Client: The target is a colicin immunity domain-containing protein from Luteimonas.

Target sequence: MSRELEEYIDLIDEYLSSSIDSSHFCNRFIAKFKLAAELPEHEFSILDQLFSDADCFTEDQGLIASNPELYINADQLKERAAEALAALVKEAG

Starting binder sequence: GNVKFYRAERERILPGGVLVKATVSVLDTGKAYIIVPRLDPKKSSRMRVIVPLDNLDDLRIEAPNYTPEMDEAIKVAIEIAKEVAEESKKEQQ

Co-folded model of the target and the binder:
Amino acid sequence: MSRELEEYIDLIDEYLSSSIDSSHFCNRFIAKFKLAAELPEHEFSILDQLFSDADCFTEDQGLIASNPELYINADQLKERAAEALAALVKEAG
Amino acid sequence: GNVKFYRAERERILPGGVLVKATVSVLDTGKAYIIVPRLDPKKSSRMRVIVPLDNLDDLRIEAPNYTPEMDEAIKVAIEIAKEVAEESKKEQQ
């Protein structure tokens, strides 16, 4: 398992264990993924999807109410992060 | 191997007023990953198009269900991917 992959897994684990909240996770994850230099394509594919999920996250209830199909809430984001973690761990194993 | 990638976001309005907000990643292999979260006006769903830009016949679609509206969105996704690919070349200079 590469060091970079371990860093993504650790960040997702922090979020899933509630050590950081959804906004903190999104900010750190988005910033980290934008700076990524290289990844195996299968890891890129998983993380690219999670990046899209993080971009759609909002805590603004007005945005969610008026556009429930554009945005996802914290519960949905946790589901997406858990799916990404499971996929990343399966690839590493 | 590892891939390097360039990400961008683009918006388009399709016939019928359907907003397409695409998240695009162009890989240094010449392949593009495009996520389009608004393709079915009745359902909040996402579609991902994976396309080798030098061989468009090899494109793949990751979507829960096919609808005729996806044909136009796929064409738009390919156009956006070509735009982002050109942008990524300028960033390397």

Consultant: All the structures and binding outcomes here are computed predictions, not measurements.

Client: The first design makes L27F and K42R in the binder. L27 lies against the target's E41 and F44, while K42, in a loop, has no lasting contact. What happens?

Consultant: It ranks worse than the start, which remains our reference. F27 touches the same pair, and R42 only grazes target E79 and R80. The larger ring finds no new partner, but the contacts don't explain the loss.

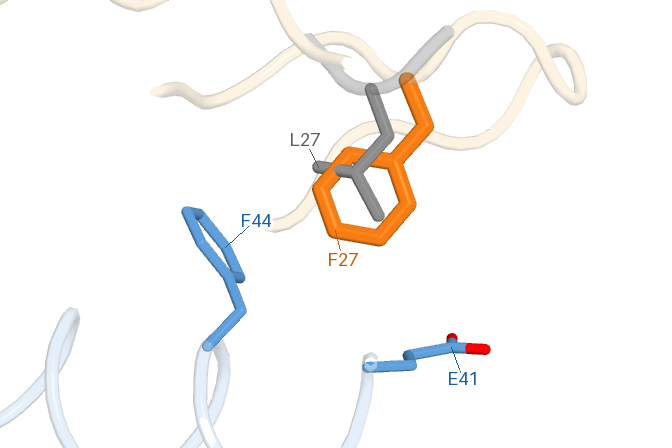
L27F beside target E41 and F44, with the old side chain gray, the new one orange and target residues blue. Dashes in these pictures mark polar contacts in a single prediction; only those that persist from model to model count as bonds in the text.

Client: What about G1I and F5M? G1 brushes target P40 and E41, and F5, on the first strand, rests against target A36, L39 and F44.

Consultant: Computed binding goes down. I1 stays peripheral, while M5 touches target A37, E38, L39 and F44 and forms a backbone hydrogen bond with A37. Flexible methionine may fill this patch less well than a ring, though neither mutation is isolated.

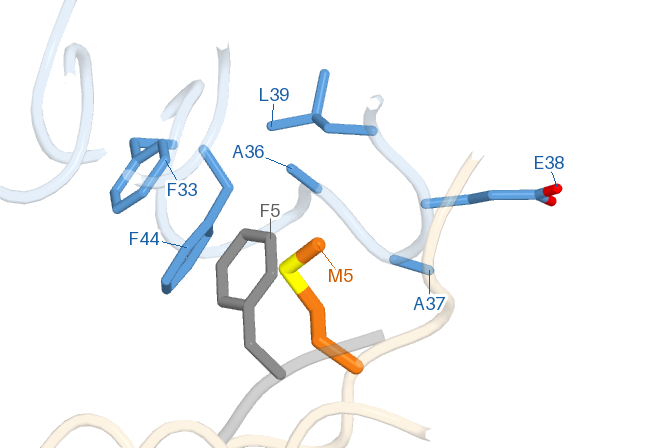
F5M among target A36, A37, E38, L39 and F44.

Client: Next come V3Q, F5Y and S25N. V3 pairs its backbone with target L39 and touches E41. F5 and S25 both meet target F44, and S25 hydrogen-bonds to D48.

Consultant: The predicted loss is large, and the binder cannot be placed reliably. Larger, more polar side chains may be hard to bury around the target's hydrophobic L39 and F44.

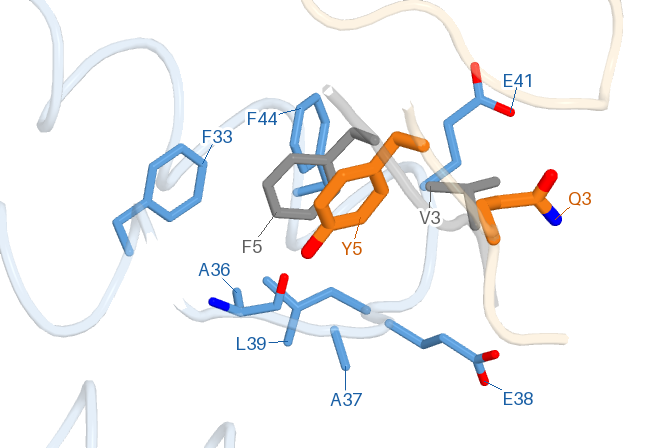
F5Y and V3Q near target A36, L39, E41 and F44.

Client: And L27M, Y33R and I35L? L27 and Y33 contact target E41 and F44, with Y33 hydrogen-bonding to E41. I35, on the third strand, covers target D48, Q49 and S52.

Consultant: This is expected to be a much weaker binder, with no dependable binding arrangement. Losing tyrosine's ring against target F44 is a plausible cause, although the other mutations could contribute.

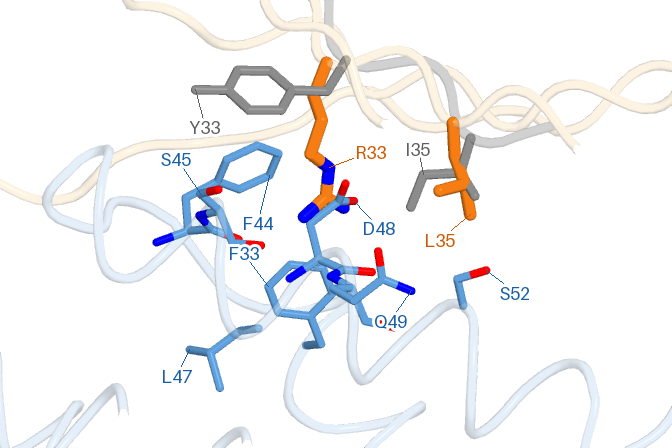
Y33R and I35L laid onto the reference pose, near target F44, D48, Q49 and S52.

Client: How do R7N and S44N fare? R7 leans on target F33 and F51, and the binder's loop residue S44 skims target E69 and L70.

Consultant: They bring a predicted gain, and this design becomes the reference. N7 keeps the F51 contact, and N44's backbone hydrogen-bonds to target R80. Binder G1 and K21 gain bonds to the backbones of target E41 and D55, while binder N2 lets go of E38. The benefit may come from these scattered adjustments.

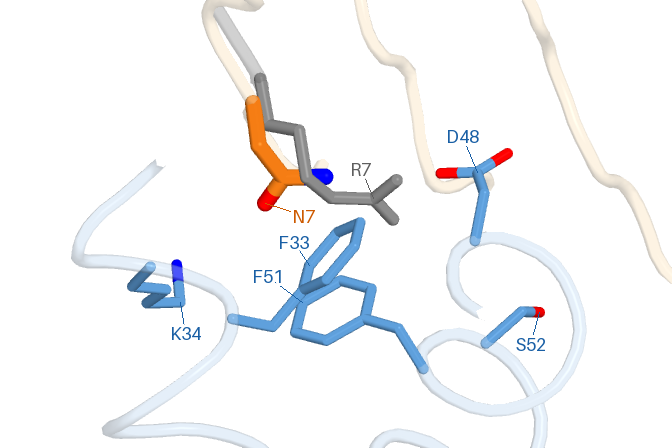
R7N near target F33, K34 and F51.

Client: Now N2F, T23M and I35Q. N2 touches target L39, T23 meets target F51, S52 and D55, and I35 still covers D48, Q49 and S52.

Consultant: That ranks far worse. The binder shifts: F2 reaches target S2 and E38 through P40, M23 meets target K34 and F51, and Q35 hydrogen-bonds to D48. Binder N7 loses F51. The longer side chains at 23 and 35 may keep the sheet from settling against the target helix.

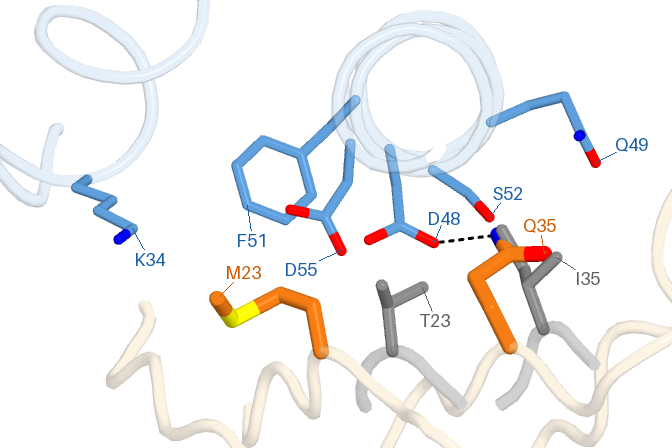
I35Q and T23M facing target K34, D48, F51 and S52.

Client: What of V3A with N44S? V3 now touches target E41 and F44 besides pairing with L39, and N44 has its bond to target R80.

Consultant: Computed binding drops sharply. In a shifted pose, A3 keeps the backbone pairing but loses target F44, and S44 merely grazes target L70. Weakening both ends of the interface together may be the cost.

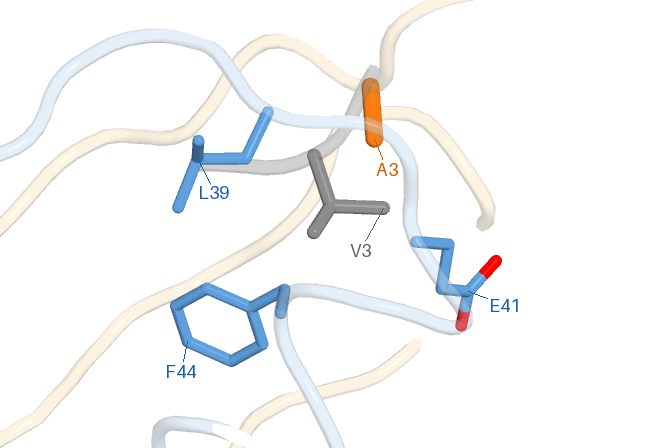
V3A beside target L39, E41 and F44.

Client: And K4L with P37A? K4 lies against target E38, and P37 against target L70.

Consultant: These are expected to reduce affinity greatly, and no convincing complex emerges. Removing a positive charge near E38 could matter, as could losing proline's rigidity and contact with L70.

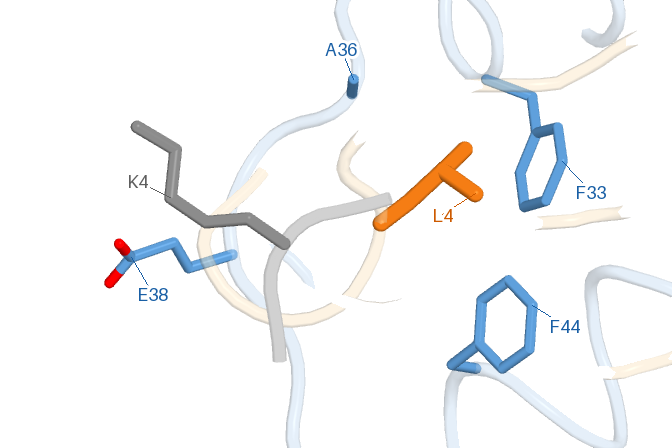
K4L laid onto the reference pose, near target A36 and E38.

Client: Another design combines K4N, L27Q and N44H. The old residues contact, in order, target E38, the E41 and F44 pair, and R80.

Consultant: It is a large predicted loss, leaving the binder's position uncertain. Polar glutamine may be a poor substitute for leucine against target F44, but the three effects cannot be separated.

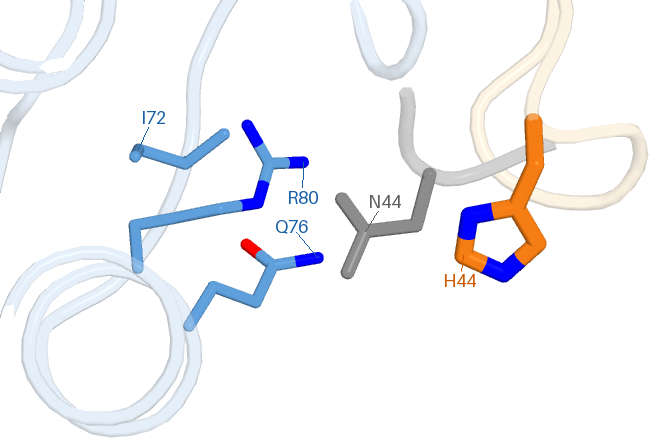
N44H laid onto the reference pose, near target I72, Q76 and R80.

Client: How about K21L and L27V? K21, on the second strand, makes a salt bridge and a hydrogen bond with target D55 and touches L70. L27 sits on target E41 and F44.

Consultant: The design ranks far worse and has no trustworthy pose. Leucine cannot replace the salt bridge, and the shorter valine may cover target F44 less well.

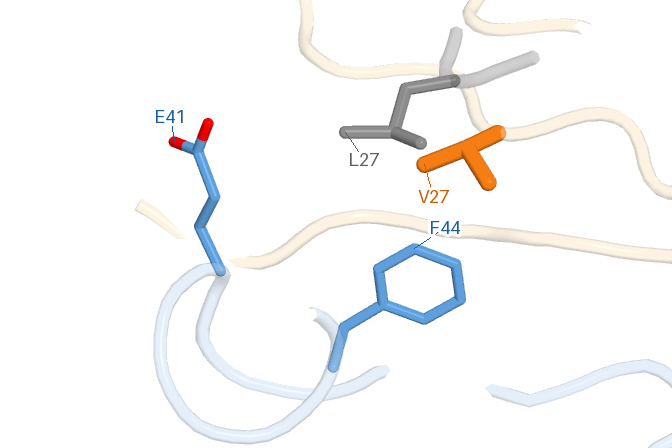
L27V beside target E41 and F44.

Client: Next are N2P, V3A and N7R. N2 touches target L39, V3 meets target L39, E41 and F44, and N7 rests on target F51.

Consultant: A much weaker binder is expected. P2 contacts target E38 and L39, A3 keeps only its backbone bond, and R7 hydrogen-bonds to the backbone of target F33. Binder G1 and K21 lose their bonds to the target backbone, which may outweigh binder F5's new contacts with A37 and E38.

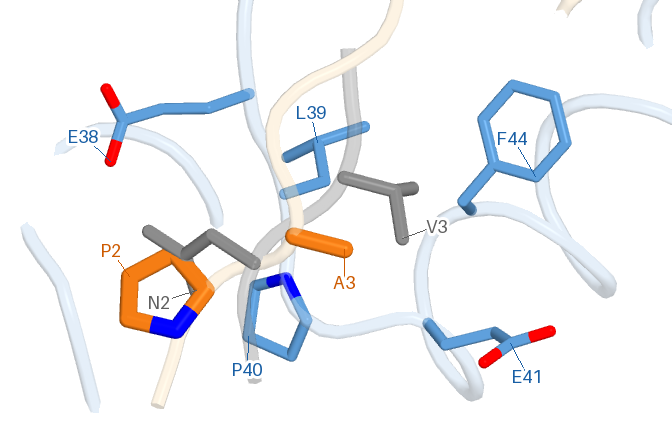
V3A and N2P along target E38, L39, P40 and E41.

Client: What if V3A and N7R come with P37K instead? V3 and N7 start from those same contacts, and P37 from target L70.

Consultant: Computed binding rises greatly, making this the reference. The binder repositions, and K37 forms a salt bridge with target D55 while still touching L70. R7 bonds to the backbones of target F33 and K34, and A3 stays paired with L39. Comparison with the previous design suggests lysine suits this acidic spot, although keeping the binder's N2 may also matter.

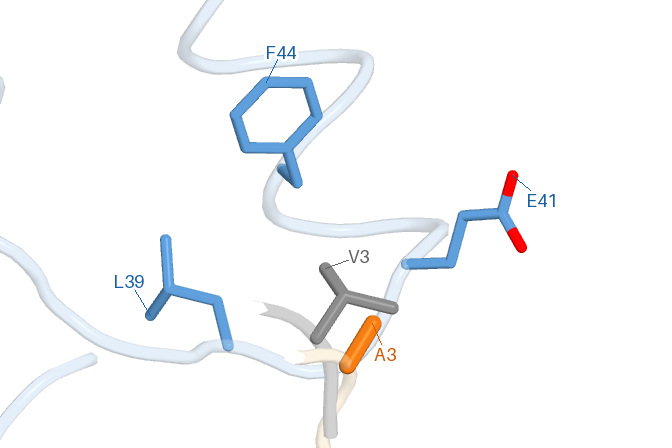
V3A near target L39, E41 and F44.

Client: Then L27Y, K37E and R46Q? L27 meets target E41 and F44, and K37 pairs with D55. R46, on the fourth strand, forms a salt bridge with target D53, hydrogen-bonds to S52 and L70, and touches C56.

Consultant: The predicted loss is severe, with no reliable placement. Both salt bridges are forfeited and a negative charge would face target D55, so poorer charge matching is a likely cause. Tyrosine's bulk may add to it.

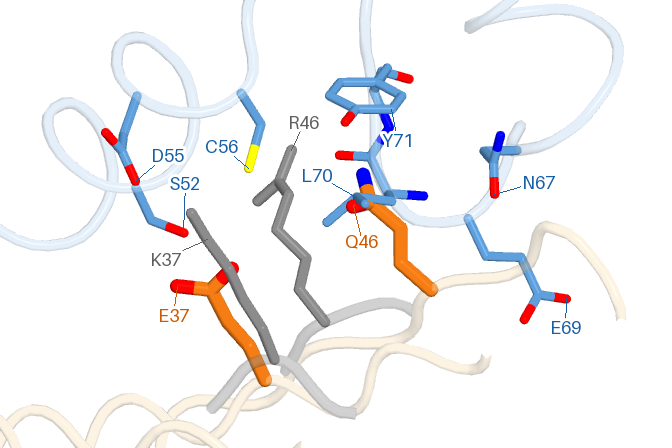
R46Q and K37E laid onto the reference pose, near target S52, D55, C56 and L70.

Client: What do A3D and L39N do? A3 pairs with the backbone of the target's L39, while the binder's own L39 only brushes target L70.

Consultant: They are expected to reduce affinity substantially. D3 keeps the pairing and adds a bond to the backbone of target E41, but sits near that residue's negative charge. N39 has no persistent contact, and binder R46 loses its bond to L70. Repulsion probably outweighs the added hydrogen bond.

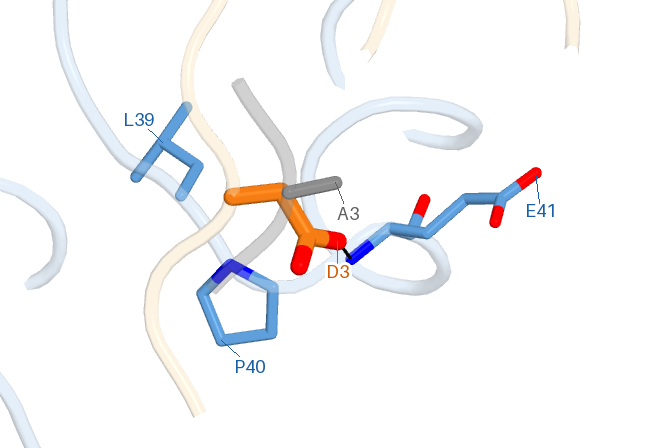
A3D beside target L39, P40 and E41.

Client: Consider N44S, M47A and D71Q. N44 now hydrogen-bonds to target N67 and touches L70. Neither M47, on the fourth strand, nor D71, in the helix, keeps contact with the target.

Consultant: This ranks better and becomes the reference. S44 bonds to target N67 through its backbone and still touches L70, while A47 and Q71 stay off the interface. Binder Y33 gains contact with target D48, and binder S45 with target E69. The cause is unclear and may be indirect, since N44S also appeared in an earlier predicted loss.

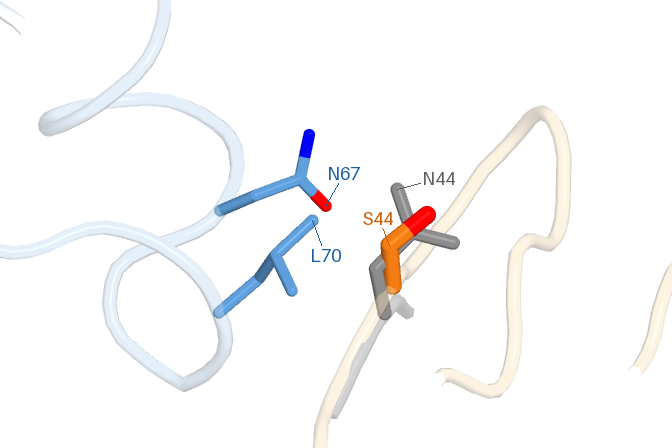
N44S beside target N67 and L70.

Client: And F5Q, R7M and N65D? F5 spans target A36 through L39 plus F44, pairing its backbone with A37. R7 bonds to the backbones of target F33, K34 and A36, and N65 hydrogen-bonds to target E69.

Consultant: Computed binding falls. Q5 bonds to the target backbone at F33 and A36, but of the ring's packing partners keeps only F44. M7 touches F33 and K34 without hydrogen bonds, and D65 touches E69 without its bond. Each mutation gives something up, so all three may contribute.

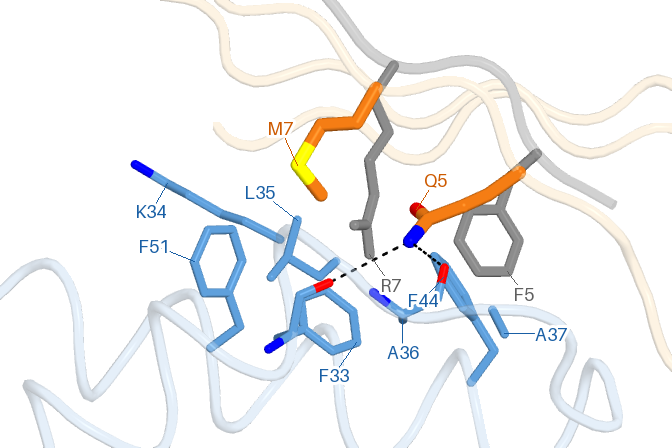
F5Q and R7M near target F33, K34, A36 and F44.

Client: What about F5L, L27F and S45Q? F5 has that same broad footprint, L27 meets target E41 and F44, and the binder's S45 touches target E69.

Consultant: It is expected to be a far weaker binder. L5 reaches only target A37 and F44, F27 keeps leucine's partners, and Q45 hydrogen-bonds to E69. Binder T29 loses its hold on target E41. Reduced coverage at position 5 and crowding around 27 are plausible reasons.

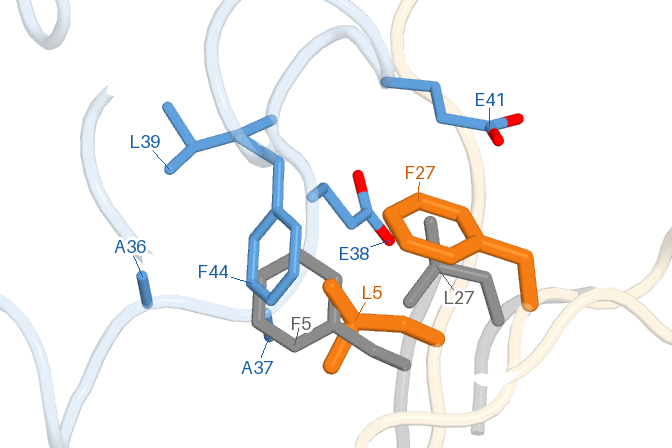
F5L and L27F near target A37, L39, E41 and F44.

Client: How do F5I and S25T compare? Both old residues touch target F44, and F5 also lines the target loop from A36 to L39.

Consultant: They rank far worse. I5 keeps target A37, E38 and F44 but loses A36, L39 and the backbone bond, while T25 still meets F44. Hydrophobicity alone seems insufficient at position 5, though threonine's extra methyl group could share the blame.

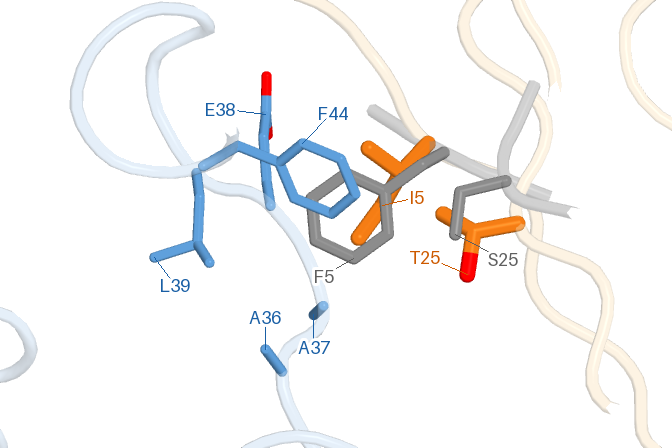
F5I and S25T near target A36, A37, L39 and F44.

Client: And K4T with Y33N? K4 now only skims target A37 and E38. Y33 hydrogen-bonds to target E41 and lies across target F44, S45 and D48.

Consultant: There is a large predicted loss, and the complex has no well-defined arrangement. Asparagine is probably too short to replace tyrosine's broad contact, although K4T is not ruled out.

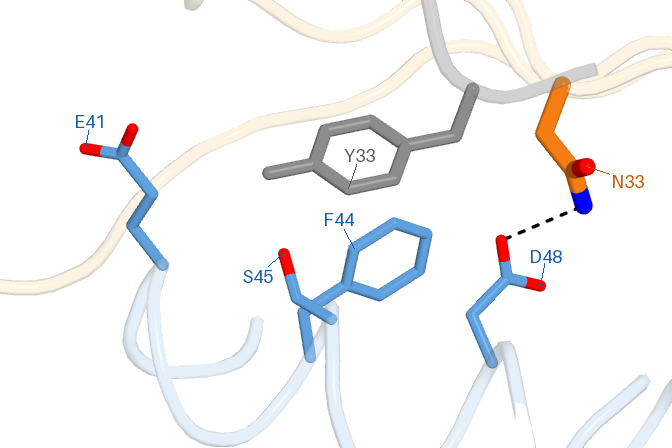
Y33N facing target E41, F44, S45 and D48.

Client: Which design is best overall?

Consultant: The reference reached through N44S, M47A and D71Q, which ranks far better than the start and has a confidently predicted interface. Binder positions 7 and 44 have reverted, so its net mutations are V3A, P37K, M47A and D71Q.

Final sequence: GNAKFYRAERERILPGGVLVKATVSVLDTGKAYIIVKRLDPKKSSRARVIVPLDNLDDLRIEAPNYTPEMQEAIKVAIEIAKEVAEESKKEQQ

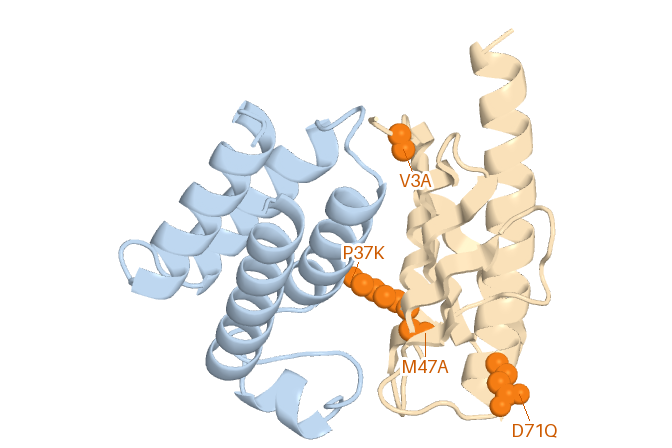
The whole final complex, with the target pale blue, the binder pale orange and side chains that differ from the start as orange spheres.

Client: So what does this target want from a binder?

Consultant: The predictions favor a sheet that covers target F44 and offers positive charges to the acidic residues nearby. Because the mutations come in groups, individual preferences are inferences.

Around that patch, they favor phenylalanine at binder position 5, a small serine at 25, leucine at 27 and tyrosine at 33, with isoleucine at 35 farther along the target helix. Binder positions 3 and 5 pair their backbones with target L39 and A37, and alanine suffices at 3 in the best design, where binder R7 also grips the target backbone. Binder K31, K37, R46 and R48 form salt bridges with target E41, D55, D53 and D48, respectively.

The predictions disfavor acidic side chains at binder positions 3 and 37, replacing the rings at 5 and 33, and changing the size or polarity of position 27. An extra hydrogen bond is not expected to make up reliably for lost packing or mismatched charge.